A tyrosine, paired with a second one a helical turn away, marked one end of this site, offering both an aromatic face and a hydroxyl for hydrogen bonding. The target was a hemerythrin-like domain-containing protein from Burkholderiales, and the binder was a 73-residue minibinder. All structures and binding outcomes here came from computational prediction, not from laboratory measurement.

Target sequence: MNREGAAAPCDPLTWDERLESGVLAIDLQHRVLFQLLQRVGEADGDDPSTRLAEVLSQLRAYADYHFRYEEDWMRRHAVDGQEHAWHEHLHAGFADSLADMATRLQQGQLSVTELGQFLRRWLIGHIVEQDLPLLRQAQRRQAWQA

Starting binder: MSEKLKREIRRFQRLKMLLIMLAGEIEMFAGNPGLRQLLIDLFKKRQQEKKDSAERIVELEKEDAIEEARRNQ

Co-folded model of the target and the binder:
Amino acid sequence: MNREGAAAPCDPLTWDERLESGVLAIDLQHRVLFQLLQRVGEADGDDPSTRLAEVLSQLRAYADYHFRYEEDWMRRHAVDGQEHAWHEHLHAGFADSLADMATRLQQGQLSVTELGQFLRRWLIGHIVEQDLPLLRQAQRRQAWQA
Amino acid sequence: MSEKLKREIRRFQRLKMLLIMLAGEIEMFAGNPGLRQLLIDLFKKRQQEKKDSAERIVELEKEDAIEEARRNQ
Repeated sequence: MNREGAAAPCDPLTWDERLESGVLAIDLQHRVLFQLLQRVGEADGDDPSTRLAEVLSQLRAYADYHFRYEEDWMRRHAVDGQEHAWHEHLHAGFADSLADMATRLQQGQLSVTELGQFLRRWLIGHIVEQDLPLLRQAQRRQAWQA
Repeated sequence: MSEKLKREIRRFQRLKMLLIMLAGEIEMFAGNPGLRQLLIDLFKKRQQEKKDSAERIVELEKEDAIEEARRNQ
């Protein structure tokens, strides 16, 4: 069971290294978001709707903090205005999707599995396709100016 | 100093900074017990990794000293 479960090839340490931007605080925040995603999948059990609502509340609170941190970081490091605005748009869209999916789940119109897969796909896709290229490029520009 | 030792020292320093950041987040989310507990669990895991890293640094320092002595005859 444990050998076949989520522990071995998806170990957070392995994923953390490939998903690391080099901005330590943001990398930590991404790791916390991954742990919260795992808790969504673990909300199956005796009272799944109550526990899932608690985990989603935790995810929304932490994601809000993380998005504000990331957007402020981009502003302080002179990330291009259009790219910064695009990231704010994506973050707002995710927050809206979370609220919608939480409502649909409460109404029995969405499974825990569907919610978990959406969240995982969004977070990984966002980190890989949006966050990492931007953060790495900004750090290279700063290294050349120093 | 060997490249292995340099990498482990950098890992140790990153773990130190991660613990400081996690401690701040634990305080920030004191009003959210479930999130706070997740952060405490992560803190404990990183704390153990830092302890393990410190032990590896000691061992790598010994290895480098032996190798340096052999090269200096």

The binder's first helix ran from target L24 and L28 to the tyrosines, Y62 and Y65. Its second helix covered target V32, Q35, L36 and R39 and reached Y62. Each variant was built on and compared with the reference, the best design so far. Mutations always refer to the binder.

## Variant 1: N32T, L35S, R46Q

With N32T, L35S and R46Q, the variant scored far below the reference and had no reliable pose. Binder L35, in the second helix, had rested against target L36, Q58 and Y62, and a small polar serine plausibly could not fill that space. However, loop residue N32, which grazed target Q58 and A61, and R46, near target R31, changed too.

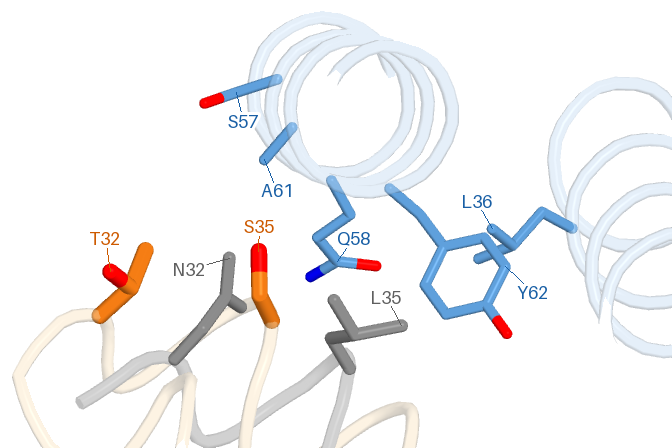
L35S and N32T near target L36, Q58, A61 and Y62, with old side chains gray, new ones orange and target residues blue. Each close-up shows one of several predicted models, with close polar atoms joined by dashes; some don't hold up in repeat predictions, and the text doesn't count them.

## Variant 2: K45I

K45I left predicted binding essentially unchanged. Neither lysine nor isoleucine at this second-helix position kept a lasting contact with the target.

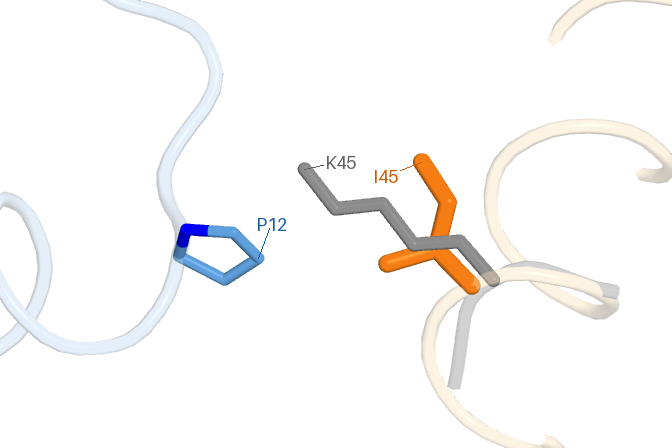
K45I with target P12.

## Variant 3: L18S, G34F, L38Q

Together, L18S, G34F and L38Q were predicted to impair binding. In the first helix, L18 had covered target L24 and L28, whereas serine only brushed L28. In the second, F34 leaned on target Q58 but lost glycine's backbone hydrogen bond to target R39. Q38 hydrogen-bonded to target Q35 and R39. The new contacts may not have repaid the lost ones.

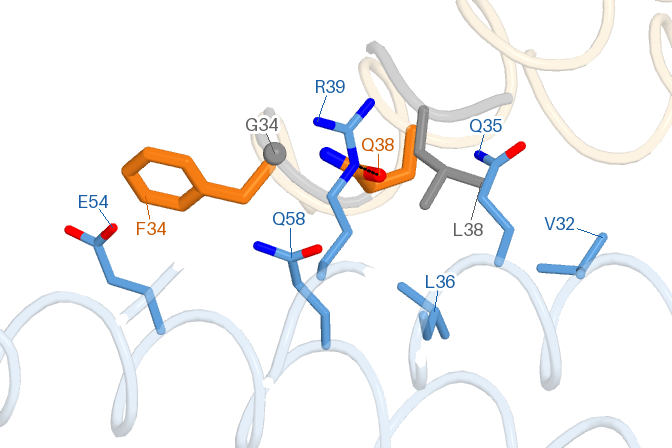
L38Q and G34F near target Q35, L36, R39 and Q58.

## Variant 4: L35Y

L35Y alone made the modelled interaction much weaker, leaving no trustworthy pose. The space that leucine occupied among target L36, Q58 and Y62 probably could not accept a rigid ring with a polar tip.

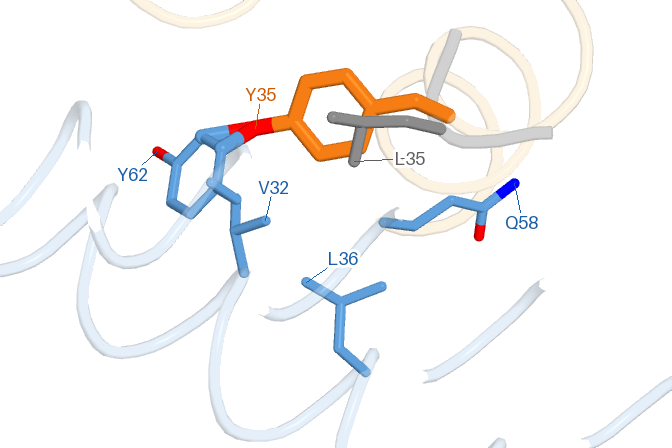
L35Y among target V32, L36, Q58 and Y62.

## Variant 5: F29L

The F29L variant was expected to be a much weaker binder. Phenylalanine, late in the first helix, had touched both target Y62 and Y65, while leucine reached only Y62. Losing the ring's contact with Y65 may have mattered in this reference, although one contact hardly explained so large a drop.

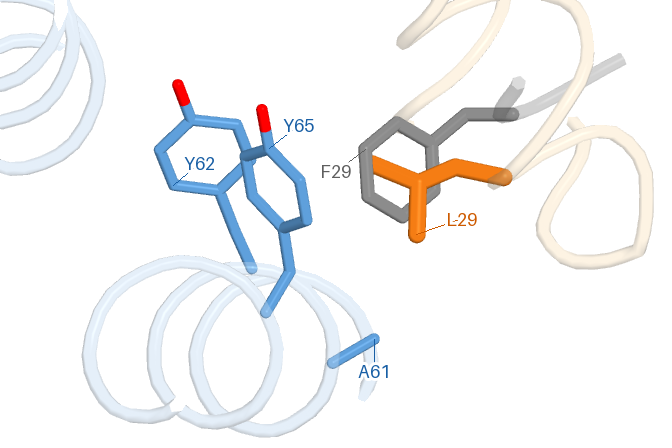
F29L beside target A61, Y62 and Y65.

## Variant 6: R14L

R14L scored below the reference. This first-helix arginine had grazed target L24, whereas leucine grazed target L28 and R31 in a shifted pose. Binder L18 and M21 both left target L24, and new contacts elsewhere, including a hydrogen bond from binder R46 to target Q35, apparently did not compensate.

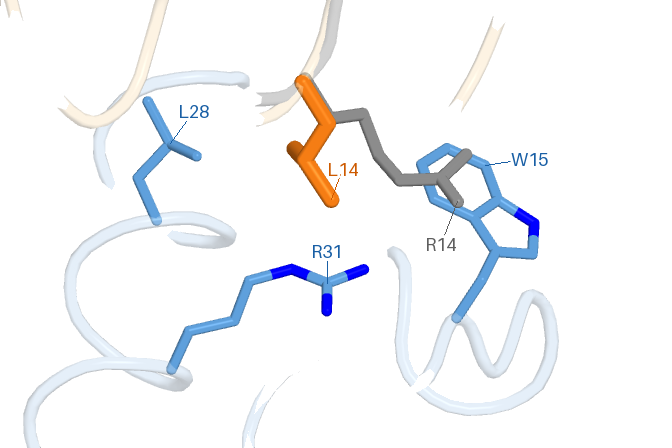
R14L near target W15, L28 and R31, with the old binder laid onto the new pose.

## Variant 7: E25L, F29R, G34R

Combining E25L, F29R and G34R was predicted to impair binding severely, and no dependable pose emerged. First-helix E25 had hydrogen-bonded to both target tyrosines, which leucine's side chain cannot do. F29R put a charge where a ring had met them, and G34R added another near target R39. Any of these could have contributed.

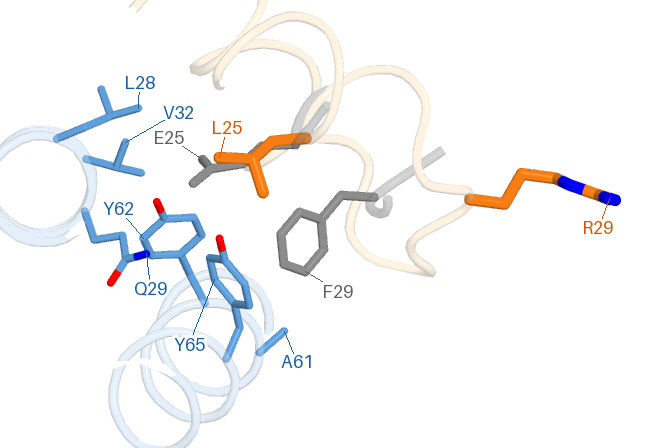
E25L and F29R near target Y62 and Y65, with the variant laid onto the earlier design's pose.

## Variant 8: R14K, L22A, L38F

The variant carrying R14K, L22A and L38F scored about level with the reference. K14 formed a salt bridge with target E20, A22 gave up most of leucine's contact with target L28, and F38 lay against target Q35, L36 and R39 as leucine had. Either each change was mild or their effects cancelled.

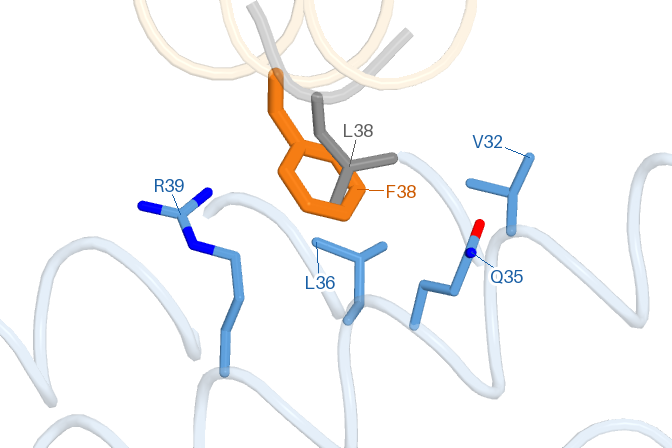
L38F against target V32, Q35, L36 and R39.

## Variant 9: L18F, E25A, L35S

After L18F, E25A and L35S, the modelled interaction got far weaker, with no credible pose. Binder position 18 grew bulkier beside target L24 and L28, while positions 25 and 35 both shrank. Trimming two side chains that met target Y62 was a plausible cause, though neither change was isolated.

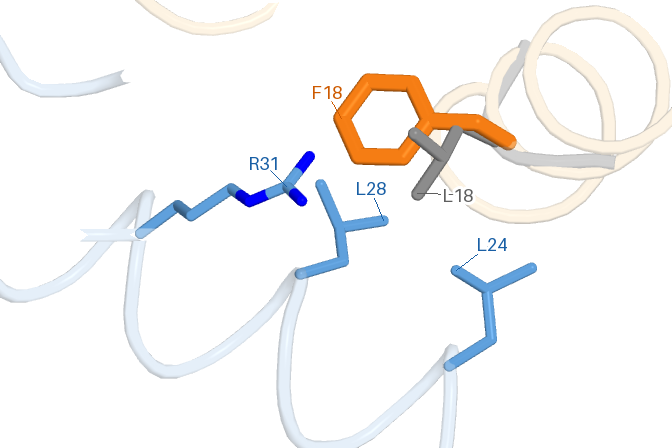
L18F near target L24, L28 and R31, with the variant laid onto the earlier design's pose.

## Variant 10: L18Q, E25Q, E27K

L18Q, E25Q and E27K together were predicted to improve binding. Q18 stayed against target L28 and hydrogen-bonded to the backbone of target L24, using both its carbon stem and its amide. Q25 still lay against both tyrosines and kept the hydrogen bond to Y62, though not to Y65, perhaps benefiting from being uncharged in a largely nonpolar patch. First-helix position 27 had no lasting contact before or after, and binder L42 and R46 now pressed against target R31.

No single mutation could take the credit. All three were carried forward in the new reference.

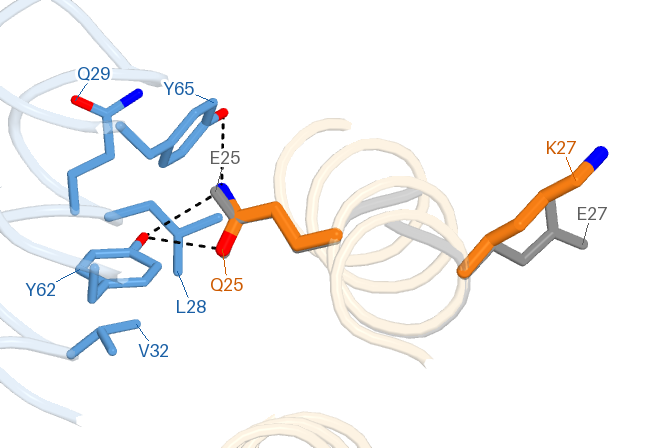
E25Q and E27K with target L28, Q29, V32, Y62 and Y65.

## Variant 11: R46M

Adding R46M made the modelled interaction stronger. The second-helix arginine had placed its positive charge beside that of target R31. Methionine kept contact with R31 and also reached target L28, probably trading repulsion for nonpolar packing. Binder E49 gained a salt bridge to R31 and binder L42 met target Q35, although binder K45 now lay near R31's charge and binder M21 left L28. This variant became the reference.

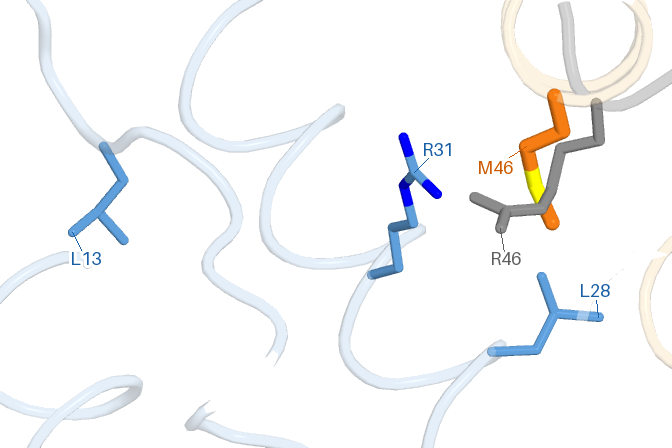
R46M near target L13, L28 and R31.

## Variant 12: R14I, Q25R, L38R

R14I, Q25R and L38R scored far below the reference. The binder adopted a different pose, with I14 on the target tyrosines, R25 near target E20 and R31, and R38 on target L24. The salt bridge from R14 to E20 and the hydrogen bond from Q25 to Y62 were gone. Arginine at 38 would also have faced target R39 in the old pose, perhaps discouraging it.

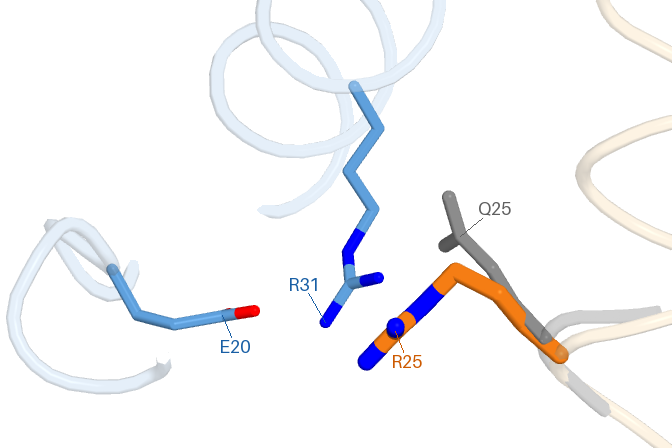
Q25R near target E20 and R31, with the old binder laid onto the new pose.

## Variant 13: R11A, Q25A, L39A

With R11A, Q25A and L39A, the design was expected to be a far weaker binder. First-helix position 11 lost its salt bridge to target E17, position 25 lost both tyrosines, and second-helix position 39 lost target V32. Alanine was evidently too short to keep these contacts, but the cost of each loss was unresolved.

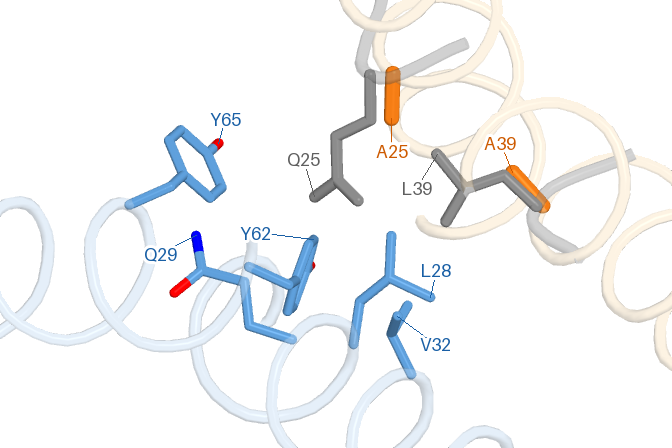
Q25A and L39A near target V32, Y62 and Y65.

## Variant 14: R11N

R11N had no appreciable effect on predicted binding. Asparagine lost both the packing and the salt bridge with target E17. That peripheral ion pair therefore seemed dispensable, which pointed to positions 25 and 39 as the likelier causes of the previous drop.

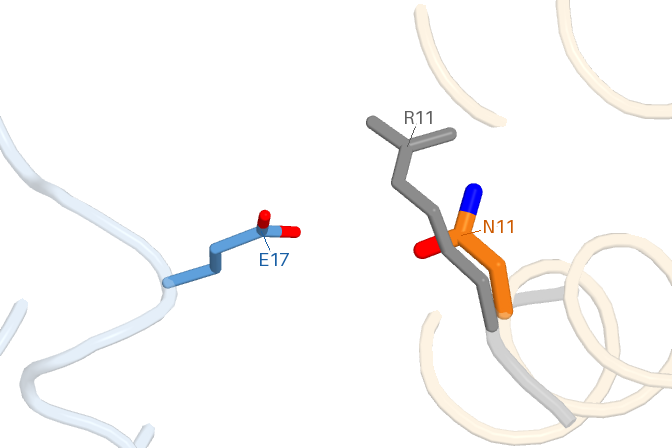
R11N beside target E17.

## Variant 15: Q18Y

Q18Y scored about the same as the reference. Tyrosine gave up the hydrogen bond to the backbone of target L24, formed one with target E20, and spread over E20, L24, D27 and L28. Binder L42 lost target Q35. The broader contact brought no net predicted gain.

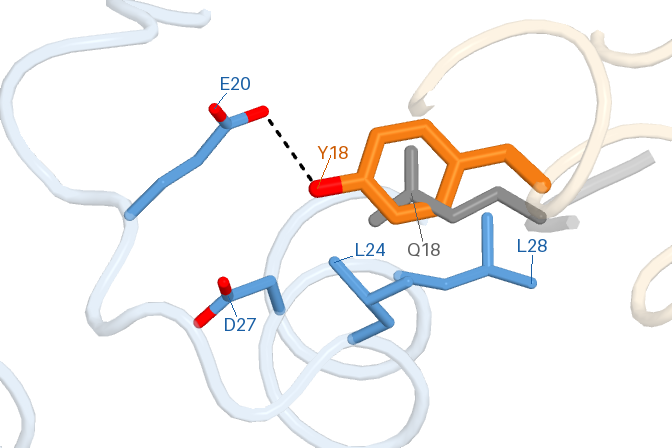
Q18Y against target E20, L24, D27 and L28.

## Variant 16: L35M

The modelled interaction held steady with L35M. Methionine kept leucine's contacts with target L36, Q58 and Y62, although binder L42 again lost target Q35. A flexible nonpolar chain of similar size apparently fitted where tyrosine had not.

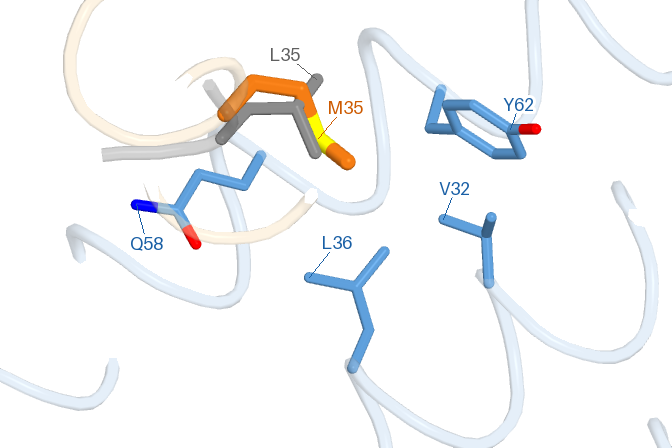
L35M among target V32, L36, Q58 and Y62.

## Variant 17: M17F

M17F was predicted neither to improve nor to impair binding. Both side chains reached from the first helix to target L24, and the ring found no additional partner.

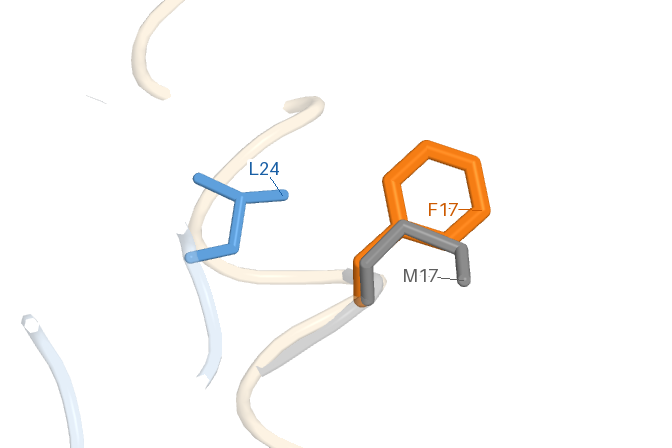
M17F beside target L24.

## Variant 18: F29L

F29L, now made on the current reference, scored about level with it. As in variant 5, leucine kept target Y62 and lost Y65, so these contacts did not explain the differing outcomes. The four mutations adopted in between may have made the interface less dependent on this ring.

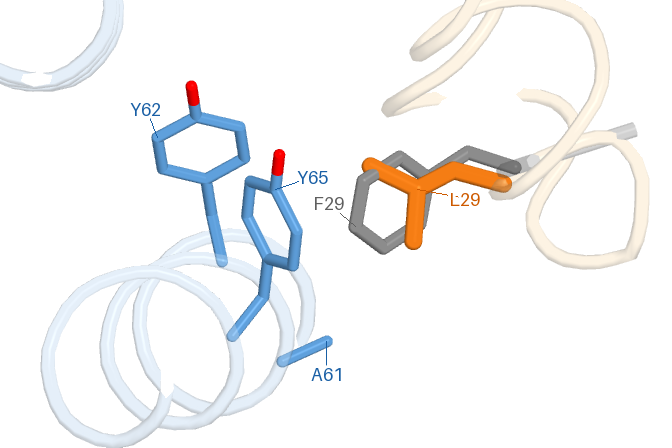
F29L beside target A61, Y62 and Y65.

## Variant 19: M28E, G34K, E68K

With M28E, G34K and E68K, expected binding barely moved. First-helix E28 lay against target Y65 as methionine had. K34 exchanged the backbone hydrogen bond to target R39 for a salt bridge to target E54 and contact with Q58, possibly an even trade. Position 68, in the second helix, stayed clear of the target.

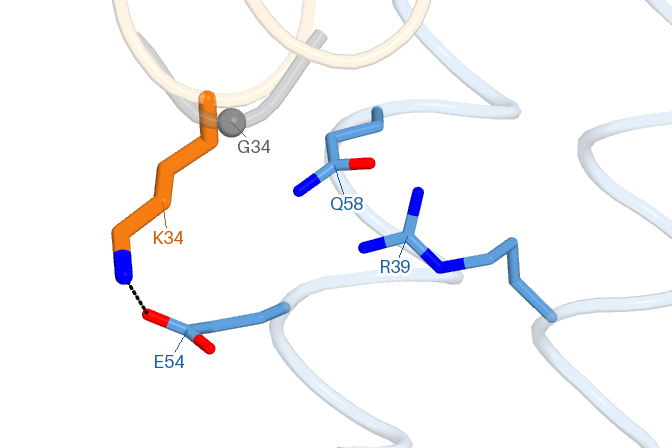
G34K near target R39, E54 and Q58.

## The best design

Variant 11, carrying L18Q, E25Q, E27K and R46M, was the best overall. It scored far above the starting binder, and its interface was predicted with confidence.

Final binder: MSEKLKREIRRFQRLKMQLIMLAGQIKMFAGNPGLRQLLIDLFKKMQQEKKDSAERIVELEKEDAIEEARRNQ

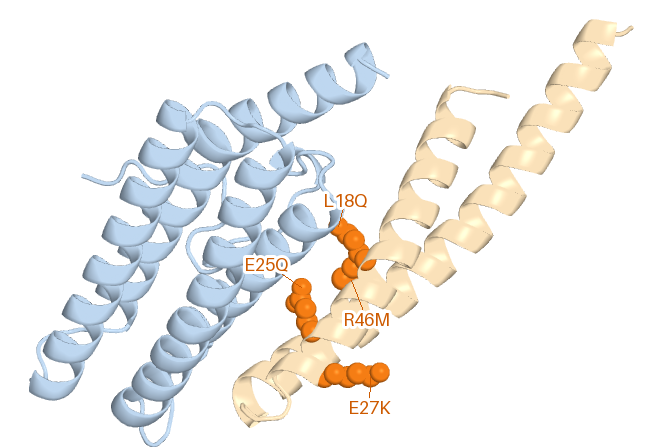
The final complex, with the target pale blue, the binder pale orange and side chains that differ from the start shown as orange spheres.

## What the target wanted

The predictions favored a well-filled interface around target Y62. Binder position 35 suited leucine or methionine, while tyrosine was very costly and serine appeared only in variants that scored far lower. Position 25 suited a side chain able to pack against the tyrosines and hydrogen-bond to Y62, with glutamine in the best design. Phenylalanine was the safer choice at 29, and leucine at 39 covered target V32.

Near target L24 and L28, the predictions accepted glutamine or tyrosine at binder position 18 and methionine or phenylalanine at 17. Beside target R31, they favored methionine over arginine at 46, with binder E49 supplying an opposite charge. Position 14 did best with arginine or lysine within reach of target E20, whereas positions 11 and 45 tolerated substitution.

The changes to avoid, on these predictions, were a tyrosine ring at 35, a nonpolar residue at 14 and arginine at 46. Shrinking 25, 35 or 39 and placing arginine at 25, 29 or 38 also looked risky, although those changes were only tested in combinations.